The target is a transcription regulator TrmB N-terminal domain-containing protein from Thermofilum.

Target sequence: MSEFRDAVEVLRKLGFSDYEAKAYAALLAMGELTPREISSATNIPYTKVYDALKKLEARGWAMVVSRSPLVYAPKKVEEAIAIEKRKIEERLKEAEEKLKTLEKAGSVATGIYVIRNFTALIKAIRNLLADSSEVYMVISSERLFENIKSLVSKGKIKGVIDIDMQAPRYGEWRKAQLNSPLDIIIADSSKLILHFSLLSLHEKTSGVLVLDREIASAATEYFMRIWKNAENPGMAESI

Starting nanobody, numbered sequentially along the chain: QVQLVESGGGLVQPGRSLRLSCAASGYKFSIGLAAWYRQAPGKQRELVASINLEDETNYADSVKGRFTISRDNGKNTVYLQMNSLKPEDTAVYYCNVHVGDYWGQGTQVTVSS

All structures and binding changes here are computed predictions, not laboratory measurements.

The first mutant combines N52V and H98N. In the binder, CDR2's Asn52 rests against target Ala41 and hydrogen-bonds to Asn43 and the Thr42 backbone, while CDR3's His98 touches target Met30 and Glu37. Predicted binding is weaker, so the starting design remains the template. No reliable pose emerges. Valine cannot make asparagine's side-chain hydrogen bonds, but either replacement could be responsible.

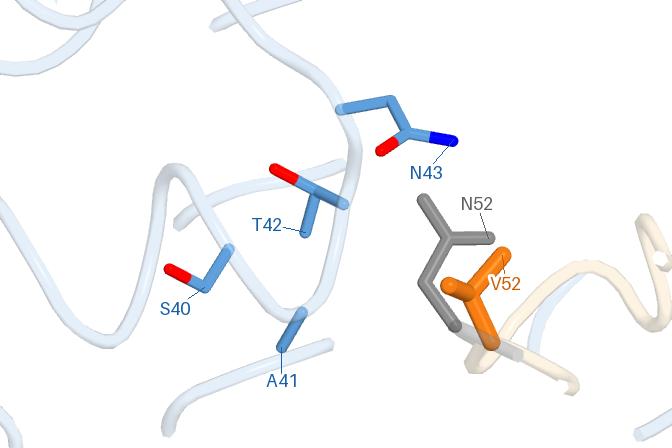
N52V beside target Ser40, Ala41, Thr42 and Asn43, with the old side chain gray, the new one orange and the target blue. The close-ups each come from a single predicted structure, whose polar contacts are dashed; some don't hold up in repeat predictions, and the text doesn't count them.

V99M replaces a CDR3 valine that touches target Met30. The mutant ranks about the same and is not kept. The methionine lies against target Glu37 and Ser40 instead, apparently an even trade.

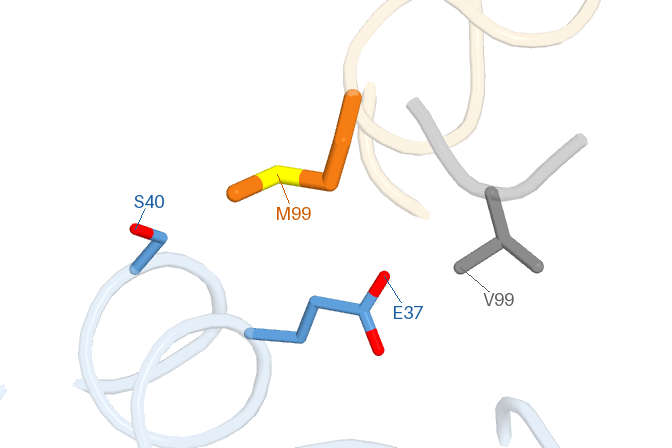
V99M near target Glu37 and Ser40, with the old binder laid onto the new pose.

F29Y adds a hydroxyl to a CDR1 phenylalanine with no stable target contact. The modelled interaction gets much stronger, and this mutant becomes the template. Tyr29 lies against target Ala29, Met30 and Gly31, while neighboring Ser30 meets target Met1 and Ala29, forming a backbone hydrogen bond with the latter. Binder Lys28 and Ile31 let go of target Glu3. The loop probably settles into a better-fitting position.

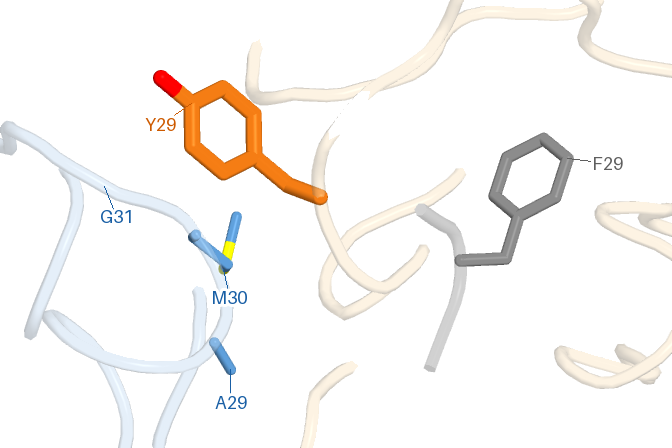
F29Y near target Ala29, Met30 and Gly31, with the old binder laid onto the new pose.

Next come E56T, at a CDR2 residue that only grazes target Asn43, and D101N, at a CDR3 residue without lasting contact. The pair is predicted to bind better, and both enter the template. Thr56 hydrogen-bonds to target Asn43, Asn101 stays unengaged, and Tyr29 loses target Ala29. The new bond may explain the gain, though removing negative charge could also contribute.

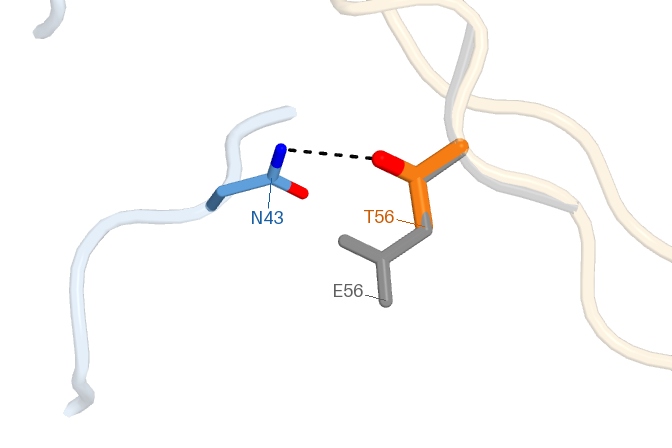
E56T beside target Asn43.

S30R and E54Q alter two loops. Binder Ser30 touches target Met1 and Ala29. In CDR2, Glu54 lies against target Phe4 and Thr42, forms a salt bridge with Lys22 and hydrogen-bonds to Asn43. This mutant ranks lower. Arg30 retains serine's contacts, whereas Gln54 loses target Lys22 and Asn43 and bonds to the Thr42 backbone, making it the likelier cause.

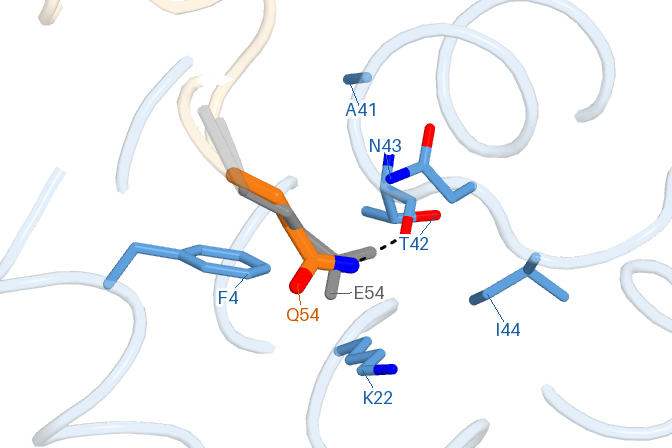
E54Q among target Phe4, Lys22, Thr42 and Asn43.

L53K and D55L both fall in CDR2. Leu53 nestles among target Met1, Phe4, Ala26, Met30 and Ala41, while Asp55 pairs with target Arg5 and bonds to the Met1 backbone. The replacements are predicted to destabilize the complex greatly. The pose is uncertain, but burying a charge in a nonpolar pocket and removing a salt bridge could both be costly.

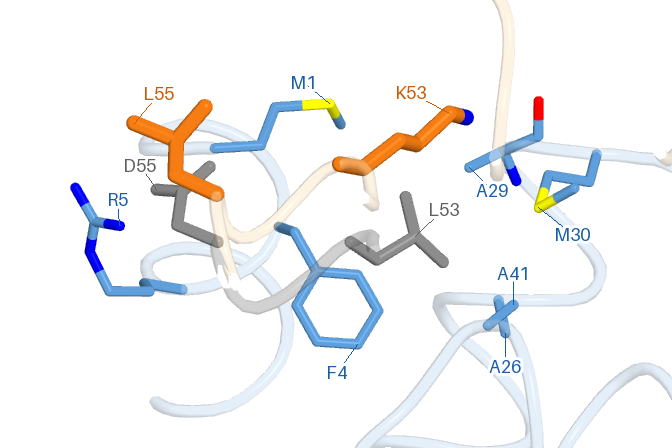
L53K and D55L laid onto the template's pose, near target Met1, Phe4, Arg5 and Met30.

S30E and E54Y change the serine beside target Met1 and Ala29 and the glutamate paired with target Lys22. Predicted binding is far weaker. Glu30 sits near the like charge of target Glu3. Tyr54 still touches target Lys22 but lacks glutamate's polar bonds, and binder Asp55 loses its links to target Met1 and Arg5. Repulsion and a disturbed CDR2 may add together.

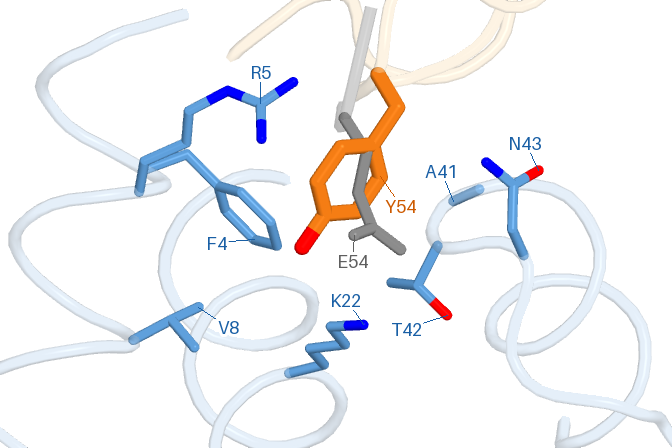
E54Y among target Phe4, Arg5, Lys22 and Thr42.

L33I changes a CDR1 leucine touching target Ser40 and Ala41, and L53D changes the leucine in the nonpolar pocket. The mutant ranks far lower, with no dependable pose. The cost of stripping water from aspartate in that pocket is a plausible cause, although isoleucine's share is unknown.

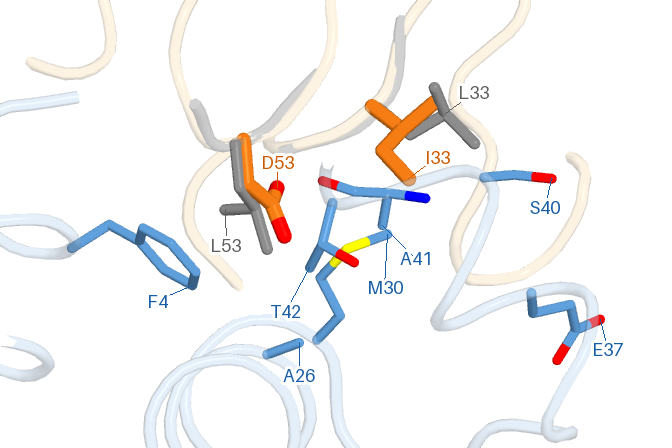
L53D and L33I laid onto the template's pose, near target Phe4, Met30, Ser40 and Ala41.

In S30L with T56S, the original serine contacts target Met1 and Ala29, and the threonine bonds to target Asn43. The modelled interaction gets weaker. Ser56 preserves its hydrogen bond, but Leu30 has no stable contact. Losing the backbone bond to target Ala29 may matter more than size itself, since arginine and glutamate both fit here.

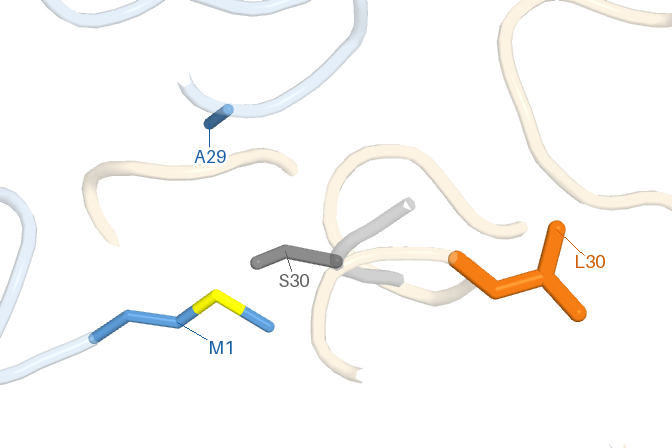
S30L beside target Met1 and Ala29.

D55Y and T56Q replace the aspartate that holds target Met1 and Arg5 and the threonine bonded to target Asn43. This mutant is predicted to bind worse. Tyr55 touches only target Ser2, and Gln56 merely brushes Asn43. Short polar side chains seem better placed for these partners.

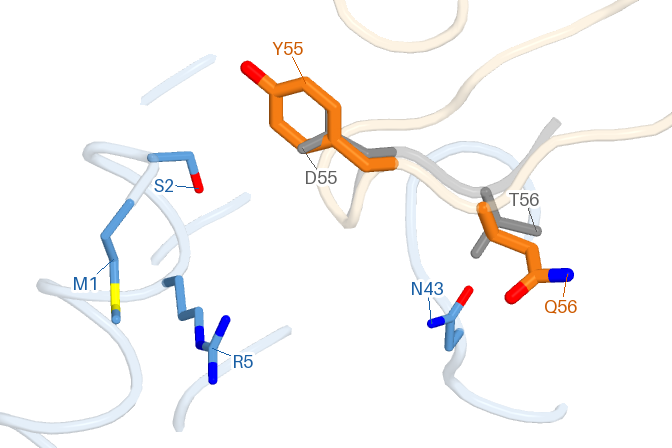
D55Y and T56Q near target Met1, Ser2, Arg5 and Asn43.

E54D alone shortens the side chain that reaches target Lys22 and Asn43. Predicted binding is much weaker, and the binder cannot be placed reliably. The charge is unchanged, so glutamate's reach probably matters.

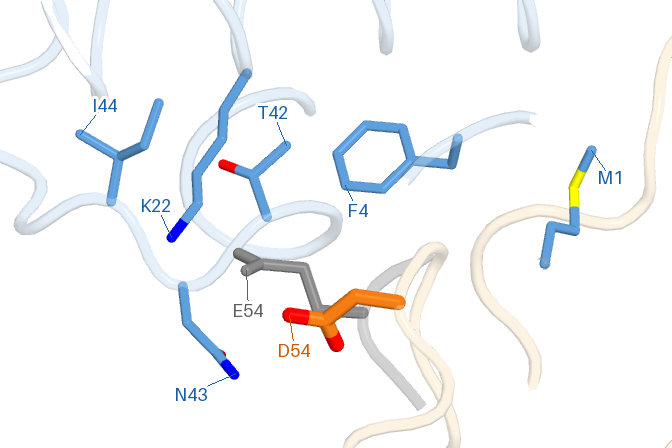
E54D near target Phe4, Lys22, Thr42 and Asn43.

E54Q alone keeps that length but neutralizes the partner of target Lys22. It ranks lower than the template. Gln54 still touches target Phe4, Thr42 and Asn43, but exchanges the salt bridge and Asn43 hydrogen bonds for a bond to the Thr42 backbone. Charge therefore appears to count as well.

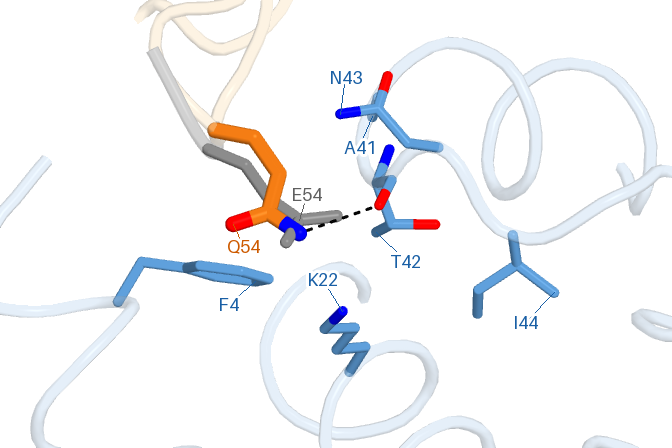
E54Q beside target Phe4, Lys22, Thr42 and Asn43.

L53F with E54D alters both the pocket leucine and the glutamate facing target Lys22. The mutant is predicted to bind far worse and gives no trustworthy pose. Since E54D alone causes a large drop, this says little about phenylalanine.

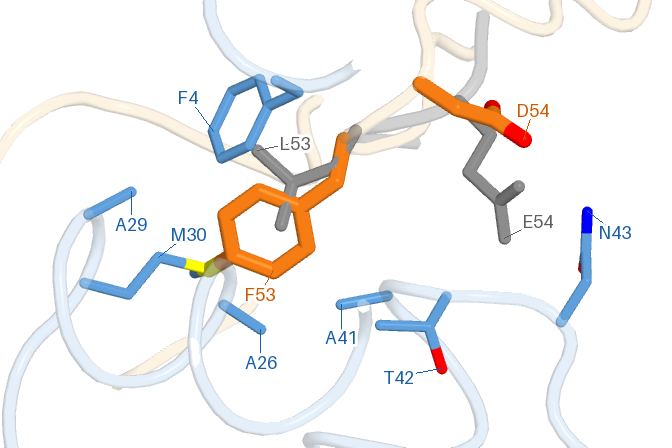
L53F and E54D near target Phe4, Ala26, Met30 and Asn43.

S30R, at the serine touching target Met1 and Ala29, now accompanies E54D opposite target Lys22. The modelled interaction gets much weaker. Arg30 gains a salt bridge with target Glu3, but Asp54 loses target Lys22, Thr42 and Asn43. The new ion pair apparently cannot compensate.

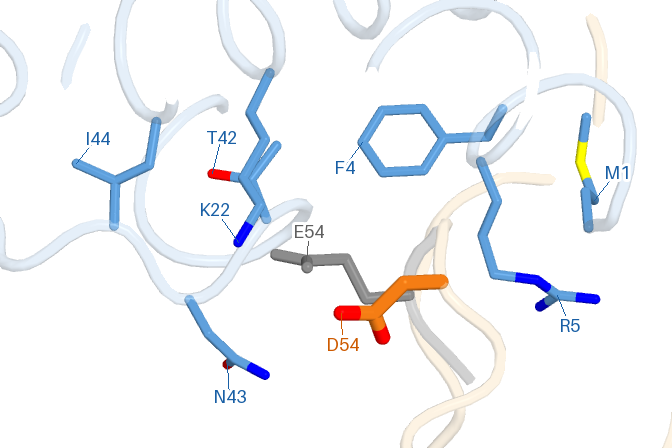
E54D among target Phe4, Arg5, Lys22 and Asn43.

A34M changes a CDR1 residue with no stable target contact, and L53F enlarges the leucine among target Phe4, Ala26 and Met30. Together they rank far lower. Phe53 keeps leucine's contacts and adds target Ala29, while Met34 stays off the target and other contacts shift. These contacts do not readily explain the drop, though crowding in the pocket or within the binder is possible.

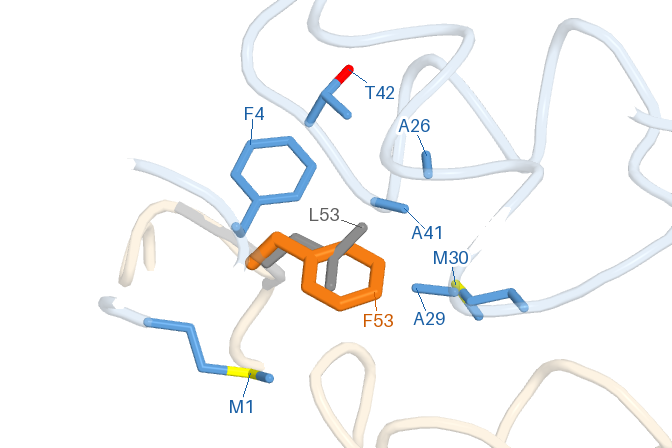
L53F among target Phe4, Ala26, Ala29, Met30 and Ala41.

L33H and V99F replace the binder leucine on target Ser40 and Ala41 and the valine that now touches target Glu37. The pair is predicted to stabilize the complex and joins the template. His33 touches only target Ser40, while Phe99 spreads across target Met30, Leu33, Glu37, Ser40 and Ala41. The broad ring plausibly covers this surface better, but neither replacement is tested alone.

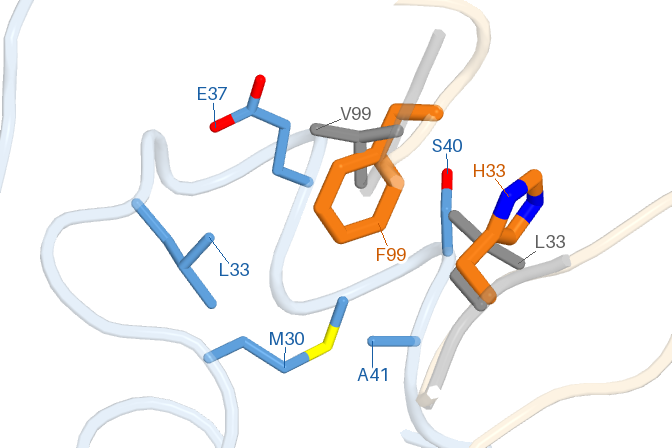
V99F and L33H near target Met30, Leu33, Glu37, Ser40 and Ala41.

E54L puts a nonpolar side chain in place of the glutamate bonded to target Lys22 and Asn43. Predicted binding is weaker. Leu54 rests against target Phe4, Thr42 and Asn43 without those polar bonds, suggesting that packing alone cannot replace them.

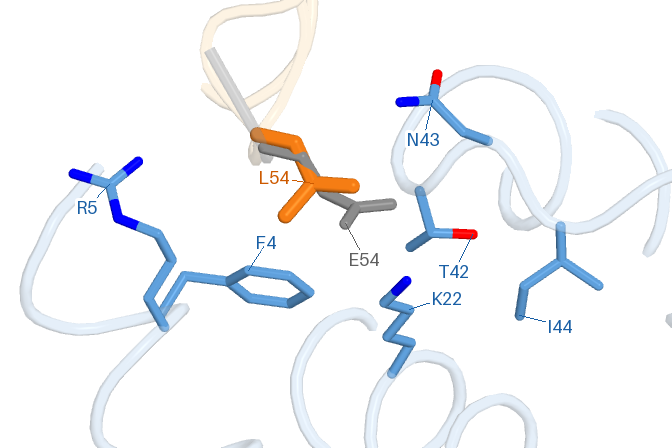
E54L among target Phe4, Lys22, Thr42 and Asn43.

The best design carries F29Y, L33H, E56T, V99F and D101N. It ranks far higher than the start, and its interface is predicted with confidence.

Final sequence: QVQLVESGGGLVQPGRSLRLSCAASGYKYSIGHAAWYRQAPGKQRELVASINLEDTTNYADSVKGRFTISRDNGKNTVYLQMNSLKPEDTAVYYCNVHFGNYWGQGTQVTVSS

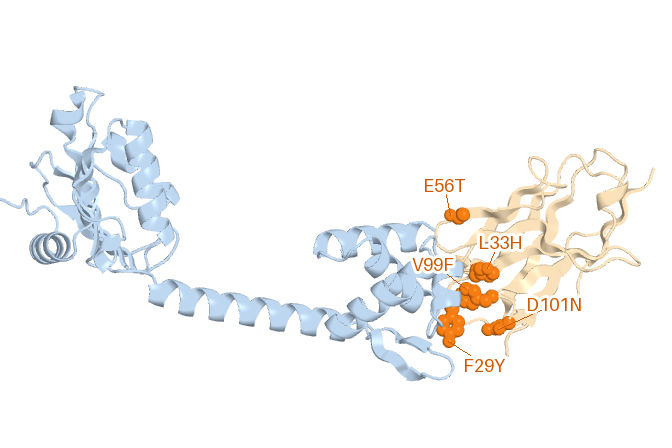
The whole final complex, with the target pale blue, the binder pale orange and side chains that differ from the start as orange spheres.

Against this target, the predictions favor a CDR2 with a nonpolar anchor flanked by polar partners. Binder Leu53 fills the pocket around target Phe4, Ala26 and Met30, and Glu54 supplies both the length and the charge for target Lys22 and Asn43. Short polar residues complete the loop, with Asp55 facing target Arg5, and Asn52 and Thr56 bonding to target Asn43. In the other loops, the favored designs place aromatic Tyr29 and Phe99 against target Met30 and keep Ser30's backbone bond to target Ala29.

The predictions argue most directly against shortening or neutralizing binder Glu54. On the evidence of paired replacements, they also disfavor charge or extra bulk at binder position 53, larger side chains at 55 and 56, and leucine or an acid at 30.